Shaping a nanobody against a Papaver phosphotransfer protein

This site on the Papaver histidine-containing phosphotransfer protein poses a problem of mixed chemistry: its helices display greasy side chains among polar and charged ones, and a binder must accommodate both. All structures and outcomes here come from computation, not experiment.

Target sequence: MQGTLIRQQYDELVRMRGVVGLDFIVNVLTTFCNDMDDIISKLETQHMMRHPYIRPKWIEKIKESSHYVGSDKVTEACNEYQKAKKQRKAAKCERALLQLRREFNHVKSEFLEIIELERKIIRIQLQGPDTPAESTGSSSPRQP

Starting nanobody: EVQLVESGGGLVQAGGSLRLSCVASGITIGNHLLAWYRQPPGNERDWVATIYDSLTKYADSVKGRFTVSRDNAKNTLYLQMNSLEPEDTATYYCWDFSRNIWGQGTLVTVSS

Here is the predicted structure of the unmutated complex.
């Protein structure tokens, strides 16, 4: 199941939403997605420009940030890219970058779905009766 | 192997200041979503402050007195606590969202 750690972390995110507010959580997820997108785009640009080296801090940041998504596949793609770069195998570098982008886009799609669901929940609660809609919903939108 | 270790707690008089540290090992905290919580004696753990990248948020009870910050070069999260009150007495914990891990805590006692 892709994104399994994200699902387990969702309960903690909902608990934190109760104290920091939904808008803060949406801002965090949006910032995360934008930052990761930016770093991956920089790696792709360096590959297209045929730079002979990679900035190690960019790969390390992606690997550390992958824990937000719980995706071994993002980490695996990073490891394959580093390995292929050390071996100077350009075709393998390209394939690893394509896999990294694909896996991140999948995670980004899941985050966007979570953000949209959370916005719908808060809108219902602002309009709702004395009995909150949360009594009918789940704190975890995705379960294995 | 991944650990968060808090330090800097102690006994301080009301009106005083302390700076807590949370040193991470086994991970690079970078722009992680990190938080400080506190557990007053005999009570549940309460949220204090959260930081992600440049975004910060504080509990109303500490707003204006506490500042959360991060030093990526030292892989350390900080909580600067000013104008301390006896109600701030608690064990303070750092928490990393992505790994869902907690530190062991550091005790802060504020005497009147």
């Amino acid at each position: 199941m892709q994104g399994t750690l994200i699902r387990q972390q969702y309960d903690e995110l909902v608990r934190m939403r109760g104290v920091v507010g939904l808008d803060f959580i949406v801002n965090v997820l949006t910032t995360f997605c934008n930052d990761m997108d930016d770093i991956i785009s920089k790696l792709e640009t360096q590959h297209m420009m045929r730079h002979p080296y990679i900035r190690p801090k960019w790969i390390e940041k992606i690997k550390e940030s992958s824990h937000y998504v719980g995706s071994d596949k993002v980490t695996e793609a990073c490891n394959e890219y580093q390995k292929a770069k050390k071996q100077r195998k350009a075709a393998k570098c390209e394939r690893a970058l394509l896999q990294l982008r694909r896996e991140f886009n999948h995670v980004k799609s899941e985050f966007l779905e979570i953000i949209e669901l959370e916005r719908k929940i808060i809108r219902i609660q602002l309009q709702g009766p004395d009995t909150p809609a949360e009594s009918t919903g789940s704190s975890s939108p995705r379960q294995p | 192997e991944v650990q968060l270790v808090e330090s800097g707690g102690g006994l301080v008089q009301a009106g005083g200041s302390l700076r807590l540290s949370c040193v991470a090992s086994g991970i690079t905290i970078g722009n992680h979503l990190l938080a400080w919580y506190r557990q007053p004696p005999g009570n549940e753990r309460d949220w204090v402050a959260t930081i992600y990248d440049s975004l910060t948020k504080y509990a109303d009870s500490v707003k204006g007195r506490f500042t959360v910050s991060r030093d990526n070069a030292k892989n350390t999260l900080y909580l600067q606590m000013n104008s301390l009150e006896p109600e701030d007495t608690a064990t303070y914990y750092c928490w990393d969202f992505s790994r869902n891990i907690w530190g062991q805590g550091t005790l802060v006692t504020v005497s009147s």

Numbering is sequential along each chain, not by antibody convention. Each step edits the current lead, which stays unless replaced. Edited residues are the binder's, and their contact partners are the target's.

1. Q: Thr28 hydrogen-bonds through backbone to target Glu64, Asp53 touches Thr31, Thr56 grazes Phe24, and Arg99 hydrogen-bonds to His67. Which way does affinity move with p.Thr28Ser, p.Asp53Gly, p.Thr56Gly and p.Arg99Gly? A: Downward, as predicted here. The variant cannot be placed reliably, so its contacts are unknown. Three new glycines may make the loops too flexible.

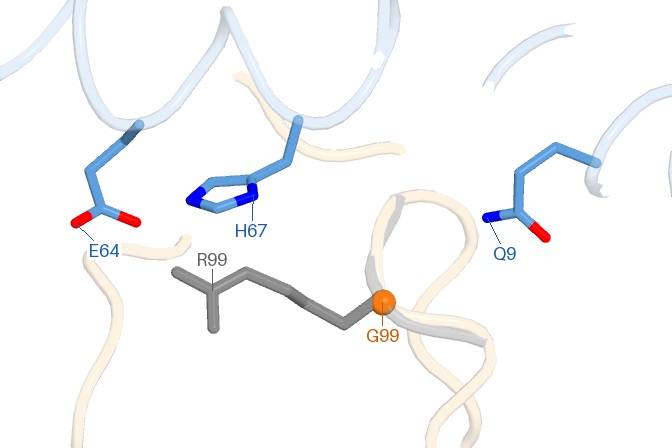
p.Arg99Gly overlaid on the earlier pose, with the old side chain gray, the new orange, and target Gln9, Glu64 and His67 blue. Only one of the repeated predictions is pictured each time, with dashes for its possible hydrogen bonds; the discussion ignores those that don't recur across predictions.

2. Q: Thr28 bonds to target Glu64, Asn31 brushes Asp35, Phe97 lies against Gln9, Leu13 and Tyr68, and Asn100 grazes Glu12. How does binding shift with p.Thr28Asp, p.Asn31Ile, p.Phe97Trp and p.Asn100Arg? A: Predicted binding shifts upward, and all four edits carry forward. The binder repositions: Ile31 meets Lys61 and Glu64, Trp97 covers Arg15 and Met16, and Arg100 forms a salt bridge with Glu12, while Asp28 has no stable partner. Added burial and charge pairing may help, but no edit can be singled out.

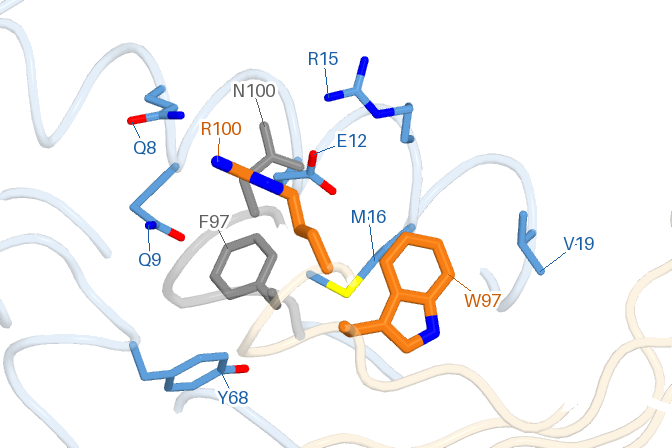
p.Phe97Trp and p.Asn100Arg with target Gln9, Glu12, Arg15 and Met16.

3. Q: Ile31 touches target Lys61 and Glu64, Thr50 meets Val20 and Phe24, and Tyr52 covers Val28, Thr31 and Phe32. Would p.Ile31Val, p.Thr50Asn and p.Tyr52Phe change the binder's grip? A: Yes, its predicted grip loosens greatly. No dependable pose emerges to explain why.

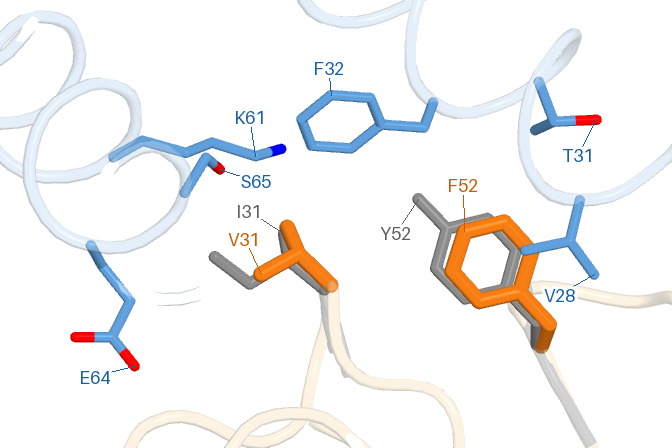
p.Tyr52Phe and p.Ile31Val overlaid on the earlier pose, near target Val28, Phe32, Lys61 and Glu64.

4. Q: Asp53 touches target Thr31 near Asp35, Trp97 covers Arg15 and Met16, and Ser98 meets Tyr68. How do p.Asp53Gly, p.Trp97Leu and p.Ser98Ala look? A: Promising: modelled binding improves, and all three are kept. In a shifted pose, Gly53 only skims Thr31 and Asp35, Leu97 fits against Glu12 and Leu13, and Ala98 adds a backbone hydrogen bond to Gln9. Relief of repulsion between the aspartates plausibly contributes.

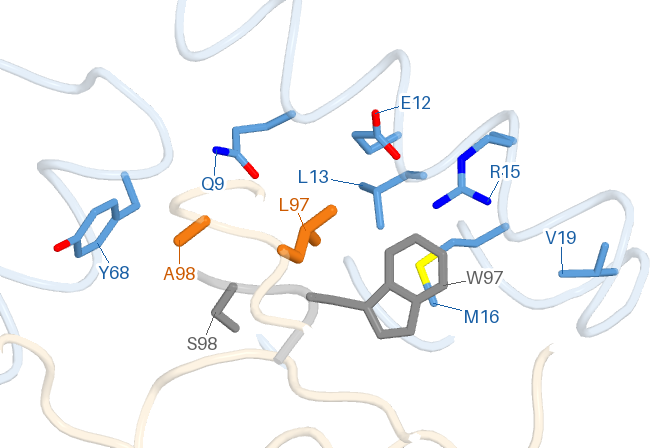
p.Trp97Leu and p.Ser98Ala with target Gln9, Glu12, Leu13 and Tyr68.

5. Q: Tyr52 covers target Val28, Thr31 and Phe32, Lys57 pairs with Asp23, and Ala98 contacts Gln9 and Tyr68. What is the outcome of p.Tyr52Glu, p.Lys57Leu and p.Ala98Leu? A: Severely impaired predicted binding, with no trustworthy pose. Placing a charge against a largely nonpolar patch is one possible cause.

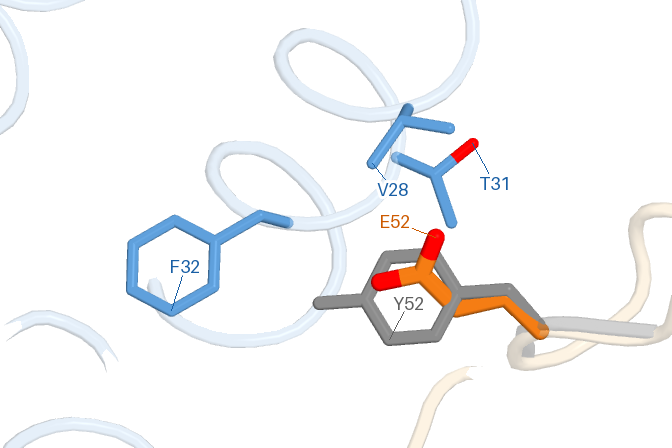
p.Tyr52Glu overlaid on the earlier pose, near target Val28, Thr31 and Phe32.

6. Q: Ile27 grazes target Glu64, Leu33 nestles among Met16, Phe24 and Val28, and Leu97 meets Glu12 and Leu13. With p.Ile27Leu, p.Leu33Ser and p.Leu97Phe, does the nanobody bind less or more avidly? A: Far less avidly, by prediction. The pose moves, leaving Leu27 without a stable partner, Ser33 just reaching Tyr68, and Phe97 on Met16. Lost hydrophobic packing at binder position 33 is a likely contributor.

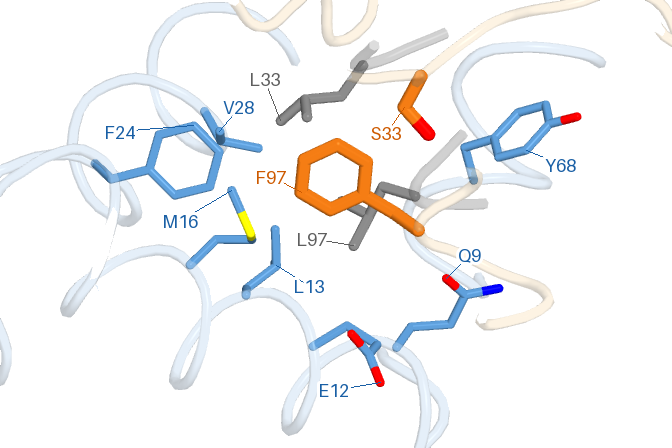
p.Leu97Phe and p.Leu33Ser with target Leu13, Met16, Phe24 and Val28.

7. Q: Tyr52, in CDR2, spans target Val28, Thr31 and Phe32. Which way does affinity move with p.Tyr52Ile alone? A: Predicted affinity falls steeply. Ile52 reaches only Val28, suggesting that this patch needs the breadth of a ring as well as greasiness.

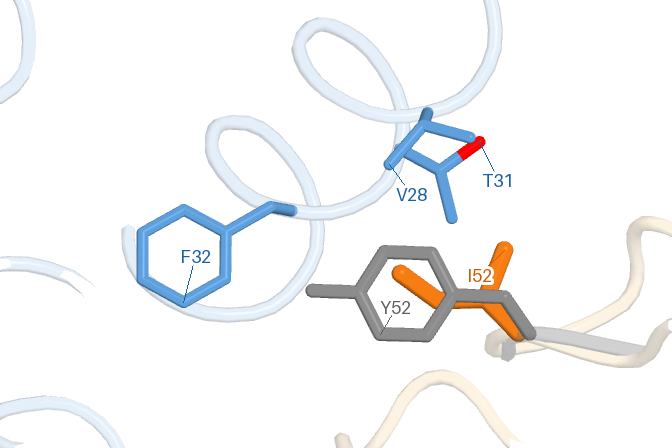
p.Tyr52Ile with target Val28, Thr31 and Phe32.

8. Q: Leu55 rests on target Asn27 and Val28, Leu97 on Glu12 and Leu13, and Arg100 on Gln8 and Glu12. How does binding shift with p.Leu55Met, p.Leu97Gly and p.Arg100Lys? A: Computed binding shifts sharply downward. Met55 keeps both partners, but Gly97 merely brushes Tyr68, and Lys100 grazes Gln9. The thinner CDR3 contact may be responsible.

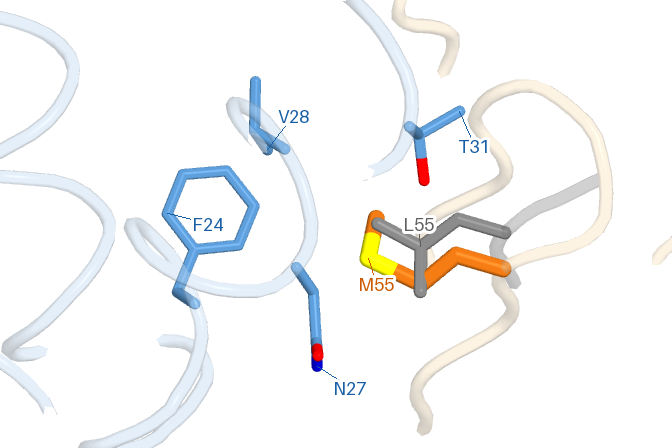
p.Leu55Met with target Asn27 and Val28.

9. Q: Lys57, in CDR2, touches target Val20 and forms a salt bridge with Asp23. Would p.Lys57Asn change the grip? A: No, the predicted grip stays about the same, and the edit is not kept. Asn57 retains Val20 without the bridge. That charge pair, on a target loop, may barely repay the cost of displacing water.

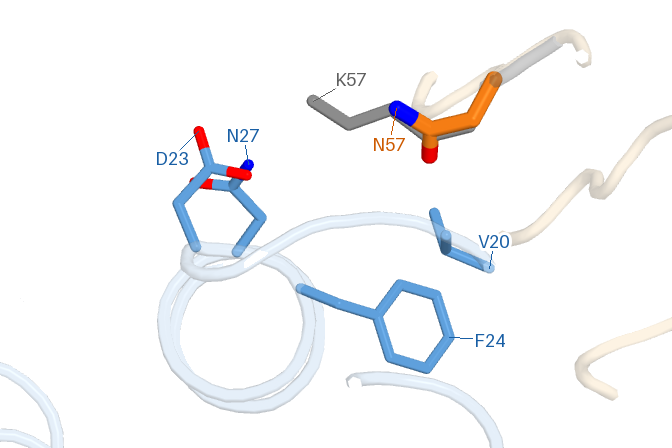
p.Lys57Asn with target Val20 and Asp23.

10. Q: Gly53, in CDR2, scarcely reaches target Thr31 and Asp35. How does p.Gly53Arg look? A: Promising: predicted binding improves, and the edit joins the current lead. Arg53 lies along Thr31, forms a salt bridge with Asp35 and hydrogen-bonds to Ser65. Its reach and positive charge apparently outweigh hydrogen bonds lost elsewhere, to target Glu64 and Gln9.

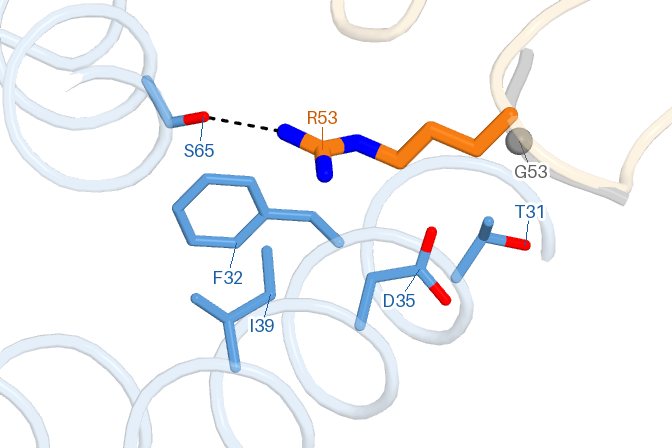
p.Gly53Arg with target Thr31, Asp35 and Ser65.

11. Q: Ile31 touches target Lys61 and Glu64, Tyr52 spans Val28, Thr31 and Phe32, and Lys57 meets Val20 and Asp23. What is the outcome of p.Ile31Asp, p.Tyr52Phe and p.Lys57Leu? A: Impaired binding is predicted. Phe52 keeps the ring's partners, Leu57 moves to Phe24, and Asp31 pairs with Lys61 but sits near Glu64. That repulsion or the missing tyrosine hydroxyl could matter, though neither is isolated.

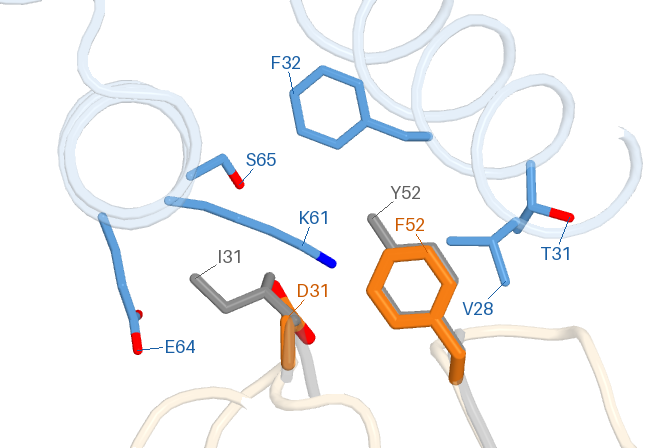
p.Tyr52Phe and p.Ile31Asp with target Val28, Phe32, Lys61 and Glu64.

12. Q: Leu55, in CDR2, leans on target Asn27 and Val28. Does the p.Leu55Asn variant bind less or more avidly than the current lead? A: Less avidly, in the model. Asn55 touches Phe24 and hydrogen-bonds to Thr31, which seemingly cannot replace leucine's fit against the helix.

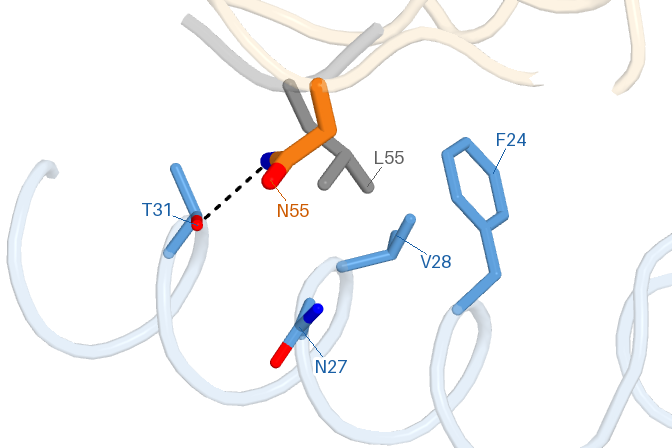
p.Leu55Asn with target Phe24, Asn27, Val28 and Thr31.

13. Q: Arg53 engages target Thr31, Asp35 and Ser65. Which way does affinity move with p.Arg53Asp? A: Far downward, by prediction. Asp53 still touches Thr31 but loses the salt bridge and hydrogen bond. Attraction to Asp35 has probably turned into repulsion.

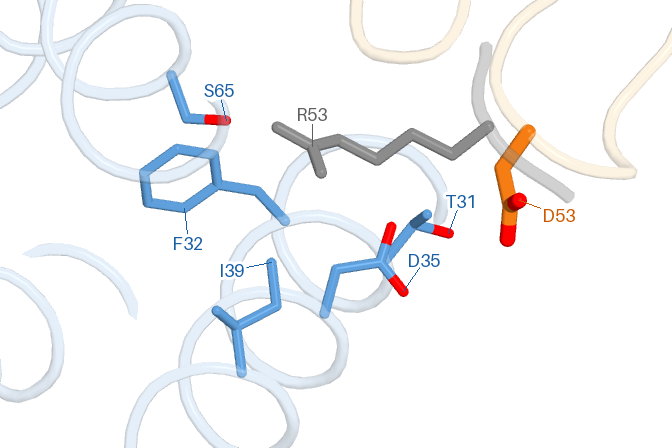
p.Arg53Asp with target Thr31, Asp35 and Ser65.

14. Q: Leu55 sits against target Asn27 and Val28. How does binding shift, if at all, with p.Leu55Ile? A: Modelled binding drops sharply. Ile55 keeps only Asn27, and binder Tyr52 loses Phe32. Isoleucine is similarly greasy but branches nearer the backbone, so shape appears decisive here.

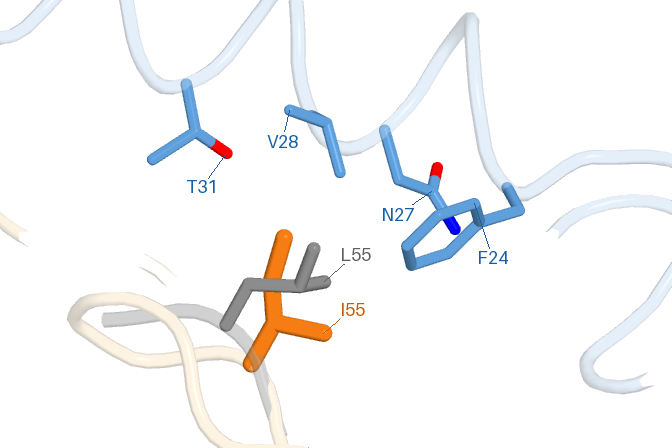
p.Leu55Ile with target Asn27 and Val28.

15. Q: Asp28 now pairs with target Lys61 near Glu64, Thr50 touches Phe24, and Lys57 meets Val20 and Asp23. Would p.Asp28His, p.Thr50Tyr and p.Lys57Gln change the grip? A: No, the expected grip is much the same, so the current lead stays. His28 hydrogen-bonds to Glu64 and Gln57 to Asn27, while Tyr50 covers Val20 and Phe24. These gains may offset the lost salt bridges and some lost CDR3 packing.

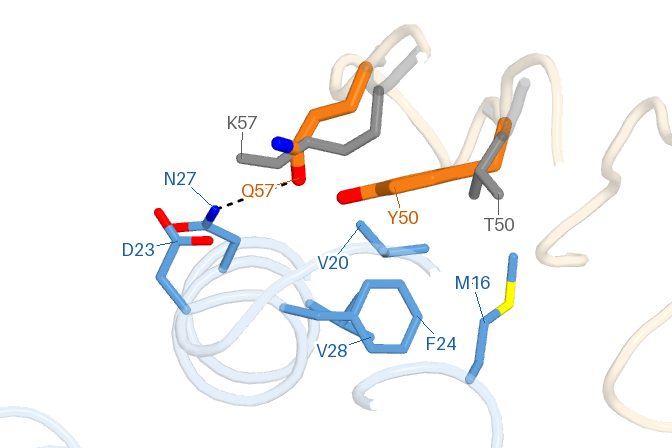
p.Thr50Tyr and p.Lys57Gln with target Val20, Asp23, Phe24 and Asn27.

16. Q: Asp28 pairs with target Lys61 and Arg53 with Asp35, while Leu97 contacts Gln9, Glu12 and Leu13. What is the outcome of p.Asp28Asn, p.Arg53Glu and p.Leu97Phe? A: Impaired binding, as computed. Asn28 grazes Glu64, Phe97 rests on Glu12 and Met16, and Glu53 brings negative charge beside Asp35. As in step 13, that charge reversal is a likely contributor.

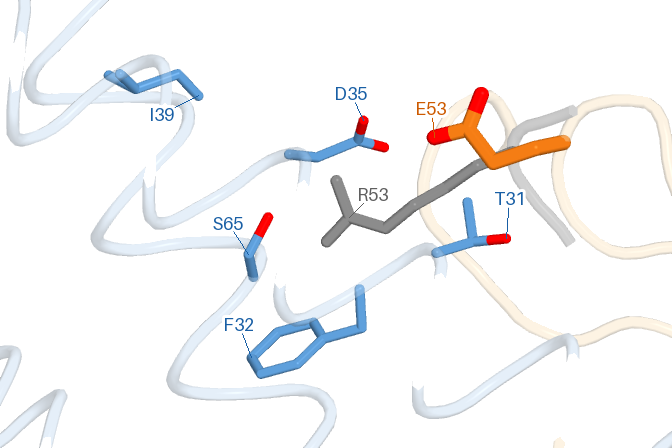
p.Arg53Glu with target Thr31, Asp35 and Ser65.

17. Q: Leu33, in CDR1, sits among target Met16, Phe24 and Val28. Does the p.Leu33Asn variant bind less or more avidly? A: It is predicted to bind far less avidly. Asn33 makes only glancing contacts, and binder Tyr52 loses Thr31 and Phe32. A polar amide probably suits this oily cluster poorly.

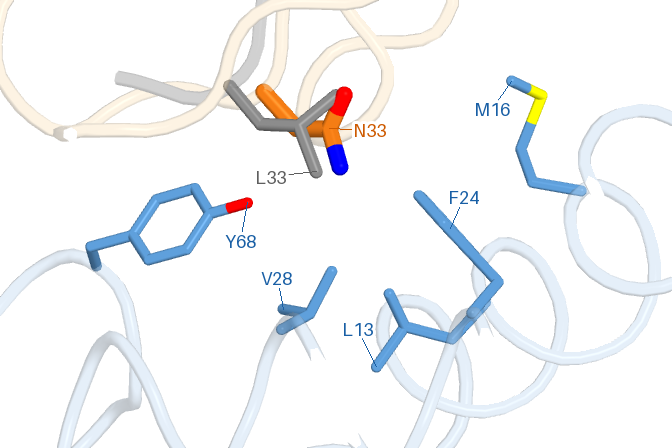
p.Leu33Asn with target Met16, Phe24 and Val28.

The best design comes from step 10 and carries p.Thr28Asp, p.Asn31Ile, p.Asp53Arg, p.Phe97Leu, p.Ser98Ala and p.Asn100Arg relative to the start. It is predicted to bind far better than the starting nanobody, with a confidently modelled interface.

Final sequence: EVQLVESGGGLVQAGGSLRLSCVASGIDIGIHLLAWYRQPPGNERDWVATIYRSLTKYADSVKGRFTVSRDNAKNTLYLQMNSLEPEDTATYYCWDLARRIWGQGTLVTVSS

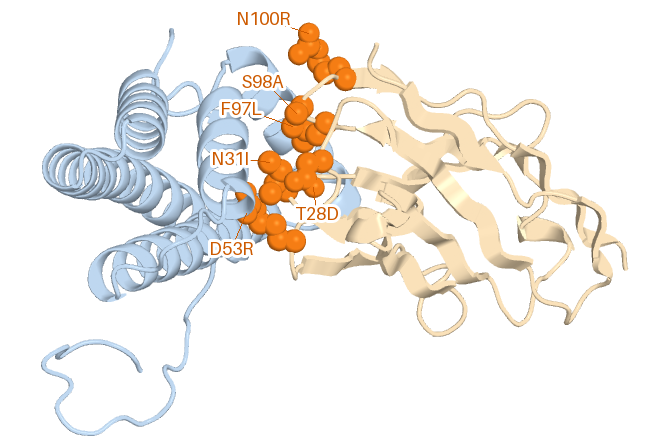
The final complex, with the target pale blue, the binder pale orange, and side chains that differ from the start as orange spheres.

The predictions favor a well-fitted hydrophobic core: binder Leu33 against target Met16, Phe24 and Val28, binder Tyr52 across target Val28, Thr31 and Phe32, and binder Leu55 on target Asn27 and Val28. Beside it, they favor a long, positive side chain, arginine, at binder position 53 to meet target Asp35. Binder Ile31, Leu97, Ala98 and Arg100 extend the interface, though their support comes only from combined edits, and the Lys57 salt bridge appears dispensable. On the binder, the predictions argue against polar residues at 33, acids at 53, losing the ring at 52, and replacing leucine at 55, even with its isomer.